# Reading an antibody interface with an Orenia HMA domain

The target is an HMA domain-containing protein from Orenia, possibly just one domain of it: MKKKVYLENIESEEDLDLIKGNLKEIDEIKFVNVDAKDNSITATLKKQITDQKIKEGIKTVSDCHVEKIYDLD

The starting binder is an antibody Fv: VH: EVQLLESGGGLVQPGGSLRLSCAASGFTFSRYAMSWVRQAPGKGLEWVSAIDYDGSEIYYADSVKGRFTISRDNSKNTLYLQMNSLRAEDTAVYYCAKRYSLRYYWGQGTLVTVSS VL: DIQMTQSPSSLSASVGDRVTITCRASQSIRFALNWYQQKPGKAPKLLIYAASKLQSGVPSRFSGSGSGTDFTLTISSLQPEDFATYYCQQQYSPLKTTFGQGTKVEIK

Here is the predicted structure of the unmutated complex.
Amino acid sequence: MKKKVYLENIESEEDLDLIKGNLKEIDEIKFVNVDAKDNSITATLKKQITDQKIKEGIKTVSDCHVEKIYDLD
Amino acid sequence: EVQLLESGGGLVQPGGSLRLSCAASGFTFSRYAMSWVRQAPGKGLEWVSAIDYDGSEIYYADSVKGRFTISRDNSKNTLYLQMNSLRAEDTAVYYCAKRYSLRYYWGQGTLVTVSS
Amino acid sequence: DIQMTQSPSSLSASVGDRVTITCRASQSIRFALNWYQQKPGKAPKLLIYAASKLQSGVPSRFSGSGSGTDFTLTISSLQPEDFATYYCQQQYSPLKTTFGQGTKVEIK
């Protein structure tokens, strides 16, 4: 189970690092991969998570906006 | 470079009103949350109000709620604080701040003095 | 609301001393904690963000640690220019940020 998240308003790779660090602490998330060229992250899940919980995790540490979230399997 | 220039401070009597402005440059203003923070003489930093990048979320400290109104004009790159029913305890330097990746960039501040 | 309690309110120390300032949050803020230095008549200066990340241009004698509710700012060897007031700030609630009450550091 994976979710791919596309982001807007990224000023630097530091924004992506902060987002990765915060999302890794969410119980439903197993690990997070960052694609800076694609302005996206991929969250690999232990169990289901709402899109809202992912969006809150991103907003907490950045000024990035979630453009779109895709479910991947 | 990021620049935040506050203006509109001054001397006002209790019960009076002032409108503070913060002119922003060096970044895309419409993409960032903005805040007002104040500091009374010899006292600590007190968050006053914040507004999200598009104005959709607005919050106030309990000490100013109902008397102060934050607003922004994204076409003019300007943040505002309308302060009504001013009290002596509102005397402070008021700072404009841009939120940036868990951080604030600060303006230089503008002094508001509320005194009879 | 998230309350930030800072300790001590003030301290006196000598040049070269190790200084430790603590900040406690009323609920978990994970790593969303900043430390500022402020000198009289100046805007606050960011020292540490995200609990432990050193801001560019800040001397390496400053460090931050902690997560969740308990955070520490350390000055490993106090210098005369470190006379200032220090504030912690939570940004876990980004539109309802709050500050600790401040710690005044006096150098003898």
């Amino acid at each position: 189970m994976k979710k791919k998240v596309y982001l807007e308003n990224i000023e630097s790779e530091e924004d992506l690092d902060l987002i990765k660090g915060n999302l890794k602490e969410i119980d439903e998330i197993k690990f997070v991969n960052v694609d800076a060229k694609d302005n996206s992250i991929t969250a690999t899940l232990k169990k289901q998570i709402t899109d809202q919980k992912i969006k809150e995790g991103i907003k907490t540490v950045s000024d990035c906006h979630v453009e779109k979230i895709y479910d991947l399997d | 470079e990021v620049q935040l220039l506050e203006s509109g401070g001054g001397l006002v009597q209790p019960g009076g009103s002032l409108r503070l402005s913060c002119a922003a440059s060096g970044f895309t203003f419409s993409r960032y949350a903005m805040s007002w923070v104040r500091q009374a003489p010899g006292k600590g930093l007190e968050w006053v109000s914040a507004i999200d990048y598009d104005g959709s979320e607005i919050y106030y400290a309990d000490s100013v709620k109902g008397r102060f109104t934050i607003s922004r004009d994204n076409s003019k790159n300007t943040l505002y604080l309308q302060m009504n029913s001013l009290r002596a305890e509102d005397t402070a330097v008021y700072y404009c701040a841009k939120r940036y990746s868990l951080r604030y960039y600060w303006g230089q501040g503008t002094l508001v003095t509320v005194s009879s | 609301d998230i309350q930030m309690t800072q300790s001590p309110s003030s301290l006196s120390a000598s040049v070269g001393d190790r200084v430790t300032i603590t900040c406690r949050a009323s609920q978990s803020i994970r790593f969303a904690l900043n430390w500022y230095q402020q000198k009289p008549g100046k805007a606050p200066k960011l020292l540490i963000y995200a609990a432990s990340k050193l801001q560019s241009g800040v001397p390496s004698r400053f460090s931050g640690s902690g997560s969740g509710t308990d955070f520490t700012l350390t000055i490993s060897s106090l210098q005369p220019e470190d006379f200032a007031t220090y504030y912690c700030q939570q940004q876990y609630s980004p539109l309802k940020t709050t500050f600790g009450q401040g710690t005044k550091v006096e150098i003898k």

Residues are numbered sequentially along each chain, not by an antibody scheme. Binder residues carry VH or VL, and all others are the target's. The site spans a helix running through Glu14, Asp15, Leu18 and Asn22, a helical stretch from Lys59 to Val61, and nearby loop and strand residues including Glu11, Asp63 and His65.

All structures and binding outcomes here are computed, with no experiment behind them. Each mutant is made from and compared with the baseline, the best design so far.

## CDR-H3 and the neighbouring VL loops

Q: Do VH Y100K and VL A32L strengthen or weaken the complex?

A: They strengthen it greatly in the prediction. VH Tyr100 only grazes Glu11 and Asp63, whereas lysine forms a salt bridge with Glu11. VL Ala32 has no steady contact, while the longer leucine packs against Val61. VL Pro94 takes over from VL Tyr92 against Thr60; VL Phe31 leaves Val61, and VH Arg99 releases the Ser62 backbone. Charge pairing and hydrophobic packing are both plausible causes. Both edits enter the baseline.

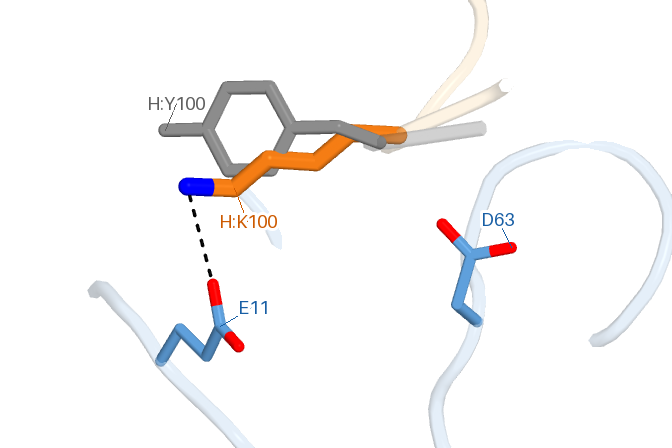
VH Y100K beside target Glu11 and Asp63, with the old side chain gray, the new one orange and target residues blue. These views use one predicted model apiece and draw its polar contacts as dashes; the discussion ignores those that don't recur across predictions.

Q: What would you expect from VH R99Y with VL P94T?

A: Expect much weaker binding. Tyrosine keeps the hydrogen bond VH Arg99 makes to the Thr60 backbone, and VH Ser101 gains one to Asp63. However, threonine only brushes Lys59 and Thr60, losing proline's packing. Removing a positive charge near acidic Asp63 may also hurt. The baseline stays.

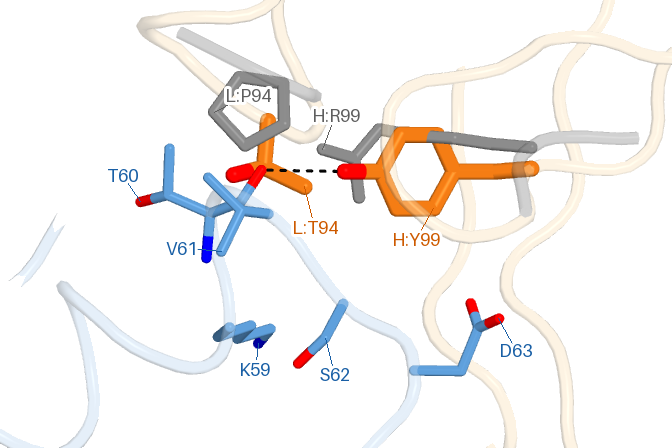
VH R99Y and VL P94T with target residues Lys59 through Asp63.

Q: Is it true that VL F31I and VL Y92H would leave binding unaffected?

A: No, predicted binding drops. In CDR-L1, VL Phe31 lies against Gly21 and Asn22, but isoleucine finds no steady contact. VL His92, like the tyrosine, hardly reaches Thr60. VH Leu102 loses its packing on Leu18, while VH Arg99 and VL Pro94 gain contacts with Lys59. The lost packing may matter, but neither edit can be blamed alone, and neither is kept.

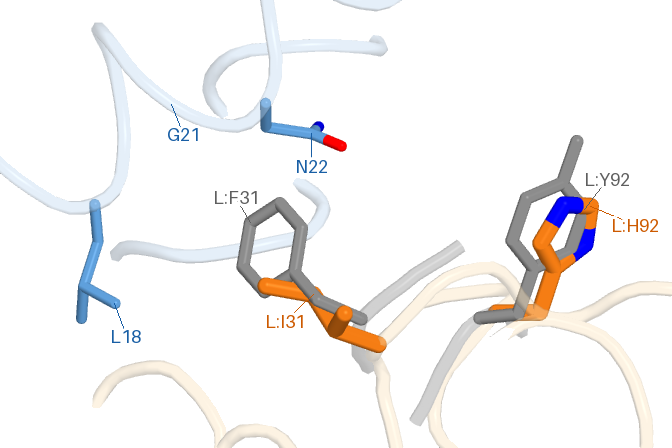
VL F31I and VL Y92H, with target Leu18, Gly21 and Asn22.

Q: True or false: VH R99N with VL P94L would cost the binder some binding.

A: True, and the predicted loss is large. Short, neutral asparagine gives up arginine's bond to the Thr60 backbone and merely skims Asp63. Leucine trades proline's packing on Thr60 for glancing contact with Lys59 and Thr60. Both chains thus seem to loosen their hold on the same helix. The baseline stands.

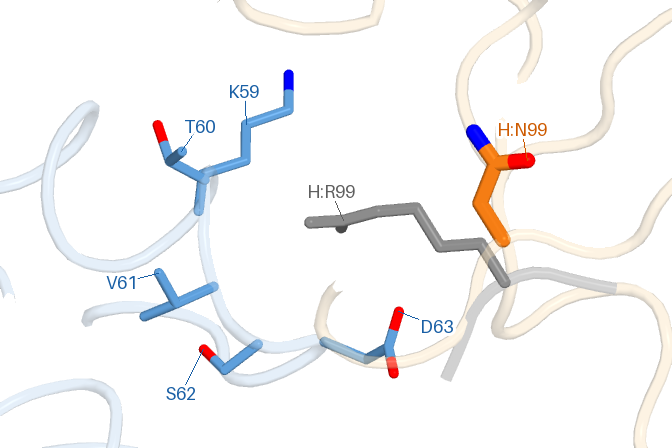
VH R99N near target residues Lys59 through Asp63.

## CDR-H1, CDR-H2 and CDR-L1

Q: Do VH Y53T and VL F31L strengthen or weaken the complex?

A: They weaken it sharply in the model. VH Tyr53 packs against His65 and VL Phe31 against Gly21 and Asn22; neither smaller replacement holds a contact. VH Asp52 and VH Glu57 also lose their salt bridges to Lys59, and VH Tyr32 leaves Asp63. This suggests that the tyrosine ring helps seat CDR-H2, though its edit is not tested alone. The mutant is dropped.

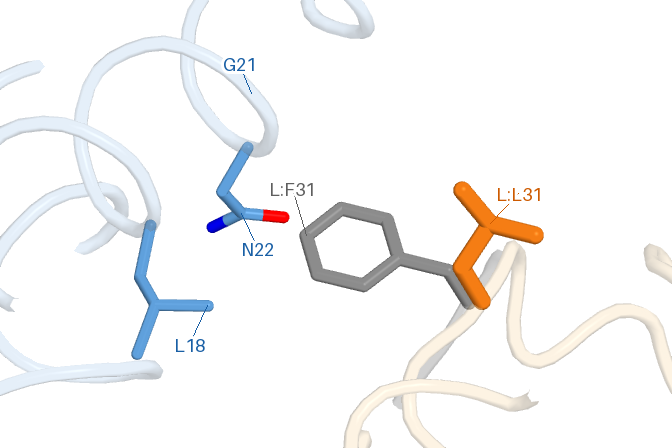
VL F31L beside target Leu18, Gly21 and Asn22.

Q: What would you expect from VH Y32F with VH K100R?

A: Expect weaker binding. Phenylalanine still packs on Glu11 and Asp63 but lacks the hydroxyl that bonds to Glu11. Arginine retains lysine's salt bridge to Glu11 and adds packing. VH Ser101 loses its backbone bond to Asp63, while VH Arg31 and VH Arg99 gain hydrogen bonds. These mixed changes offer no clear cause, although a wholly nonpolar ring may sit poorly among acids. Neither edit is retained.

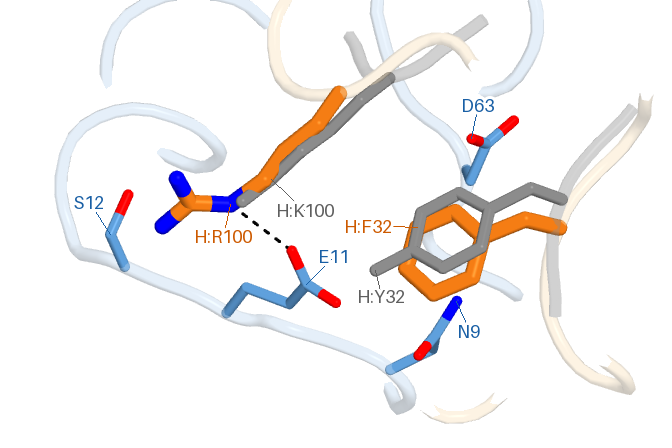
VH Y32F and VH K100R with target Asn9, Glu11, Ser12 and Asp63.

Q: Is it true that VH D52N and VL R30N would leave binding unaffected?

A: Yes, predicted binding is essentially unchanged. Neutralizing VH Asp52 removes its salt bridge to Lys59. VL Asn30 does what the arginine does, hydrogen bonding to Asn22 and packing on Glu25. VH Arg99 gains a bond to the Lys59 backbone, perhaps offsetting losses that include VL Lys53 against Leu18 and the VH Ser101 backbone bond to Asp63. Neither original charge appears essential. The baseline stays.

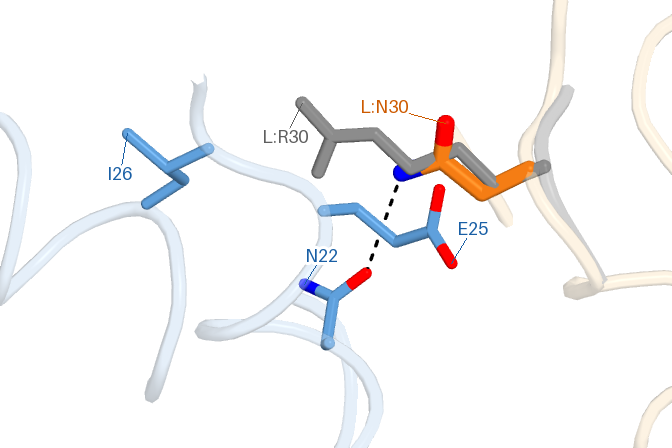
VL R30N beside target Asn22, Glu25 and Ile26.

## Around VH Arg99 and VH Ser101

Q: True or false: VH S101Y with VL K53Q would cost the binder some binding.

A: True; predicted binding falls steeply. In the baseline, VH Ser101 hydrogen bonds to Asp15 and, through its backbone, to Asp63, while VL Lys53 rests on Leu18. The mutant cannot be placed reliably on the target, so its contacts are unknown. Tyrosine may be too bulky, and glutamine removes a positive charge near an acidic helix. Both edits are discarded.

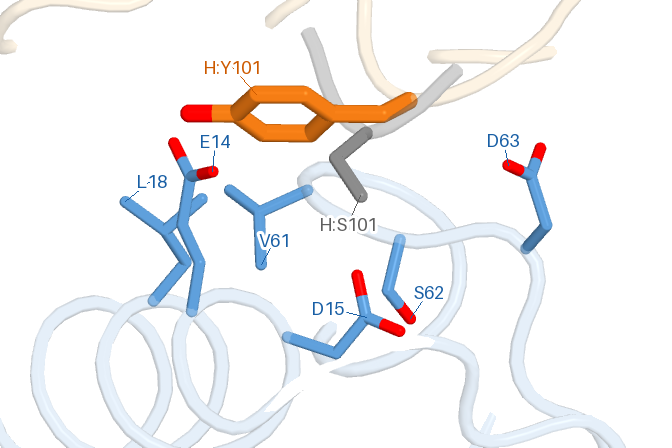
VH S101Y among target Glu14, Asp15, Leu18, Val61, Ser62 and Asp63.

Q: Do VH S101L and VL P94L strengthen or weaken the complex?

A: They are predicted to weaken it. VH Leu101 packs against Glu14, Asp15, Leu18 and Ser62 and keeps the backbone bond to Asp63, but cannot replace serine's bond to Asp15. VH Leu102 loses Leu18. VL Leu94 packs on Lys59 as well as proline's partner, Thr60. The extra packing may not repay covering acidic groups with a nonpolar side chain. The baseline holds.

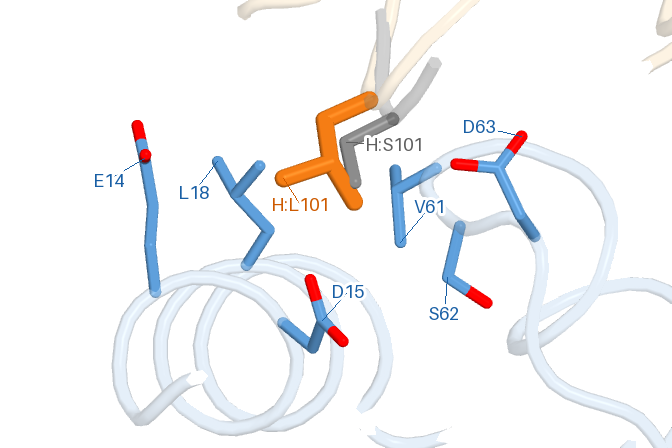
VH S101L among target Glu14, Asp15, Leu18, Val61, Ser62 and Asp63.

Q: What would you expect from VH R99W with VL R30E?

A: Expect far weaker binding. The original arginines bond to the Thr60 backbone and Asn22, respectively, but no dependable complex emerges for the mutant. Tryptophan may crowd the interface, and glutamate at VL position 30 could repel neighbouring Glu25. Neither edit is carried forward.

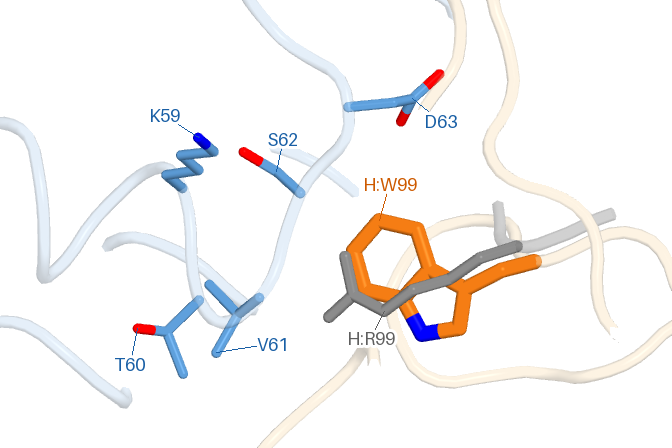
VH R99W near target residues Lys59 through Asp63.

Q: Is it true that VH S101L and VL L95P would leave binding unaffected?

A: No, computed binding drops heavily. VH Leu101 packs as in the earlier mutant, again with VH Leu102 losing Leu18, but now both of serine's bonds, to Asp15 and Asp63, are gone. VL Pro95 loses leucine's faint contact with Lys59. The deeper fall suggests that the partner edit matters, perhaps because consecutive prolines constrain CDR-L3. The baseline is unchanged.

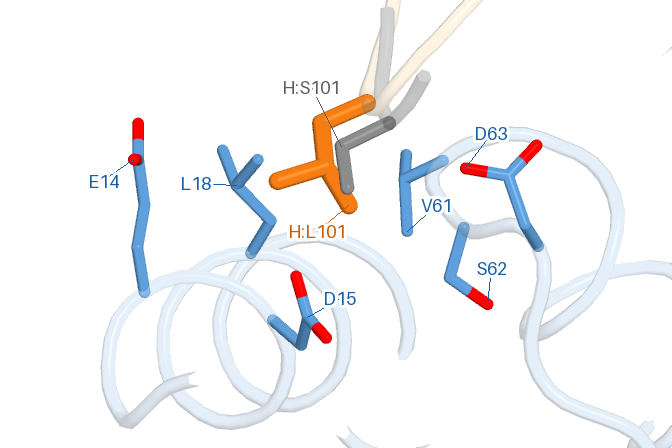
VH S101L with target Glu14, Asp15, Leu18 and Val61 through Asp63.

Q: True or false: VH Y32F with VH R99V would cost the binder some binding.

A: True, by a wide predicted margin. The edits remove the groups that hydrogen bond to Glu11 and the Thr60 backbone, and the model finds no trustworthy binding arrangement. VH Y32F does less harm when paired with VH K100R, which casts suspicion on the short, nonpolar valine. The mutant is set aside.

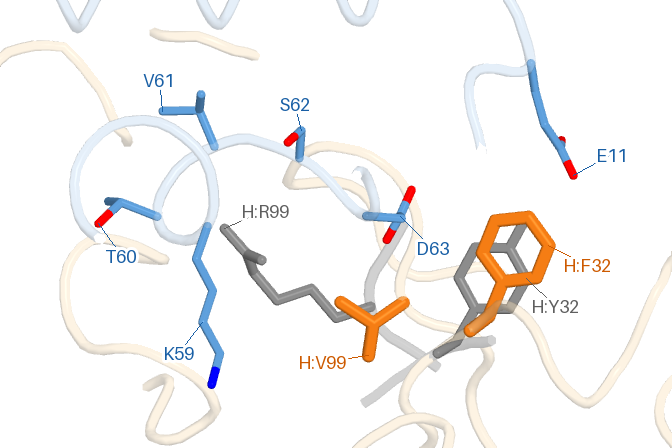
VH Y32F and VH R99V with target Glu11 and Lys59 through Asp63.

Q: Do VH R99K and VH L102F strengthen or weaken the complex?

A: They weaken the modelled complex greatly. Lysine exchanges arginine's bond to the Thr60 backbone for a salt bridge with Asp63. Phenylalanine packs on Leu18 and Val61, as leucine does, but VH Ser101 loses Asp15 and VL Lys53 loses Leu18. Positive charge may be insufficient without arginine's broad hydrogen-bonding group, or the larger ring may displace its neighbours. The baseline remains.

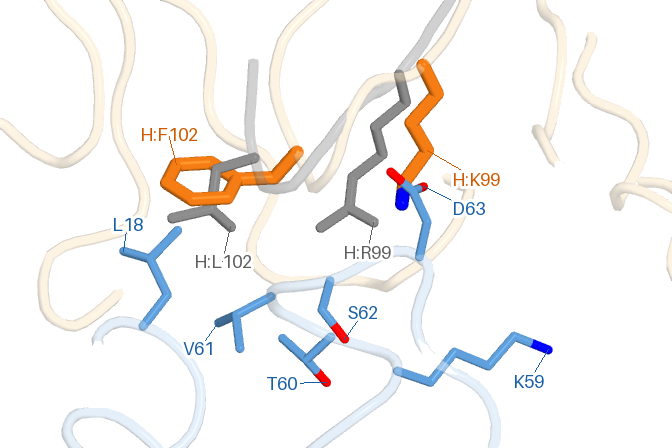
VH R99K and VH L102F with target Leu18 and Lys59 through Asp63.

## CDR-H1 and the VL loops facing the Leu18 helix

Q: What would you expect from VH Y32S with VL K53R?

A: Expect stronger binding. In CDR-L2, arginine keeps lysine's packing on Leu18 and adds salt bridges to Glu14 and Asp17. Serine gives up tyrosine's hydrogen bond and packing, only grazing Glu11 and Asp63. Next door, VH Arg31 gains backbone bonds to Asn9 and His65 and packs on His65, perhaps using the freed room. Together these gains appear to outweigh losing the VH Lys100 salt bridge to Glu11 and the VH Ser101 backbone bond to Asp63. Both edits join the baseline.

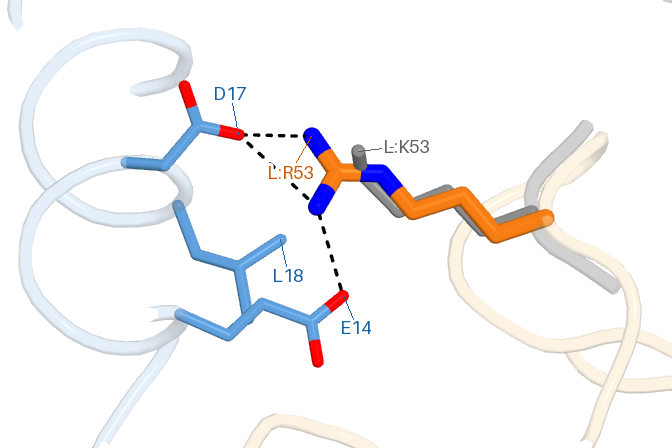
VL K53R beside target Glu14, Asp17 and Leu18.

Q: Is it true that VH T28N and VL F31N would leave binding unaffected?

A: No, predicted binding rises. In CDR-H1, asparagine is as marginal against Asn9 as threonine. VL Asn31 abandons phenylalanine's packing on Gly21 and Asn22 and makes no steady contact. VL Arg30 gains packing on Asn22, while VL Arg53 loses it on Leu18. The contacts do not explain the gain. A polar residue may suit VL position 31 better than isoleucine or leucine, but the partner edits differ. Both edits are kept.

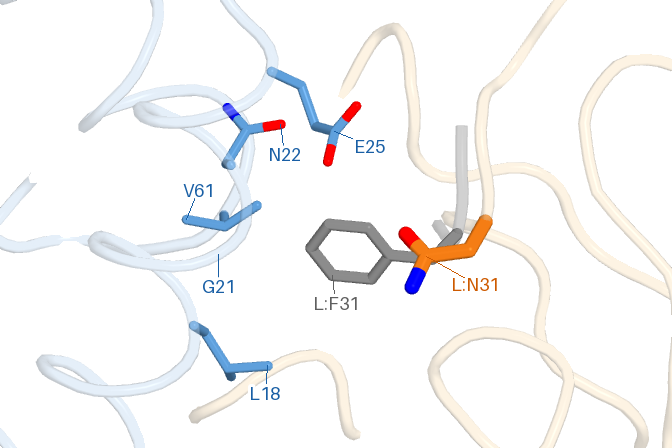
VL F31N with target Leu18, Gly21, Asn22, Glu25 and Val61.

## What this target wants

The best design overall carries VH T28N, Y32S and Y100K with VL F31N, A32L and K53R. It has a confidently modelled interface and is predicted to bind far better than the start.

Its sequence is: VH: EVQLLESGGGLVQPGGSLRLSCAASGFNFSRSAMSWVRQAPGKGLEWVSAIDYDGSEIYYADSVKGRFTISRDNSKNTLYLQMNSLRAEDTAVYYCAKRKSLRYYWGQGTLVTVSS VL: DIQMTQSPSSLSASVGDRVTITCRASQSIRNLLNWYQQKPGKAPKLLIYAASRLQSGVPSRFSGSGSGTDFTLTISSLQPEDFATYYCQQQYSPLKTTFGQGTKVEIK

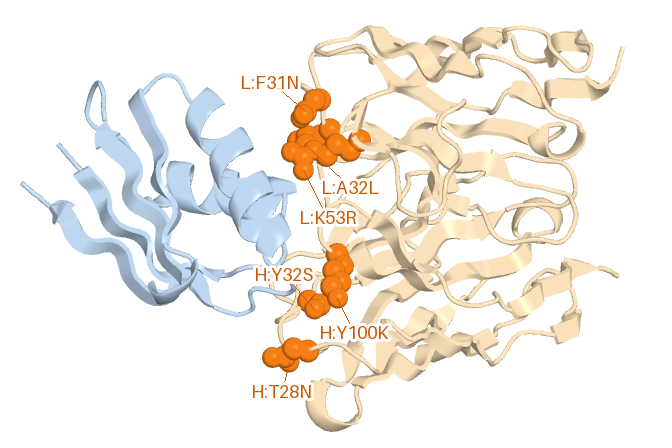
The whole final complex, with the target pale blue, the binder pale orange and side chains that differ from the start as orange spheres.

The predictions favor positive side chains facing the target's acids. VL Arg53 pairs with Glu14 and Asp17, VH Arg103 with Glu14, VH Lys98 with Glu11 and Asp63, and VH Arg31 with Glu8. VH Lys100 ends up packing against Glu11. Basic Lys59 takes the opposite charge, from VH Glu57 and the apparently dispensable VH Asp52.

At the centre, they favor arginine at VH position 99, bonding to the Lys59 and Thr60 backbone, and a small polar serine at VH position 101 for Ser12 and Asp15. Packing comes from VH Leu102 on Leu18 and Val61, VL Leu32 on Val61, VL Pro94 on Thr60 and VH Tyr53 on His65. VL position 30 suits a hydrogen-bonding partner for Asn22, while VH position 32 and VL position 31 accept small polar residues.

They disfavor replacing VH Arg99 or VL Pro94, enlarging VH Ser101, shrinking VH Tyr53 and placing an acid beside Glu25. Because every edit comes paired with another, these preferences remain inferences about individual positions.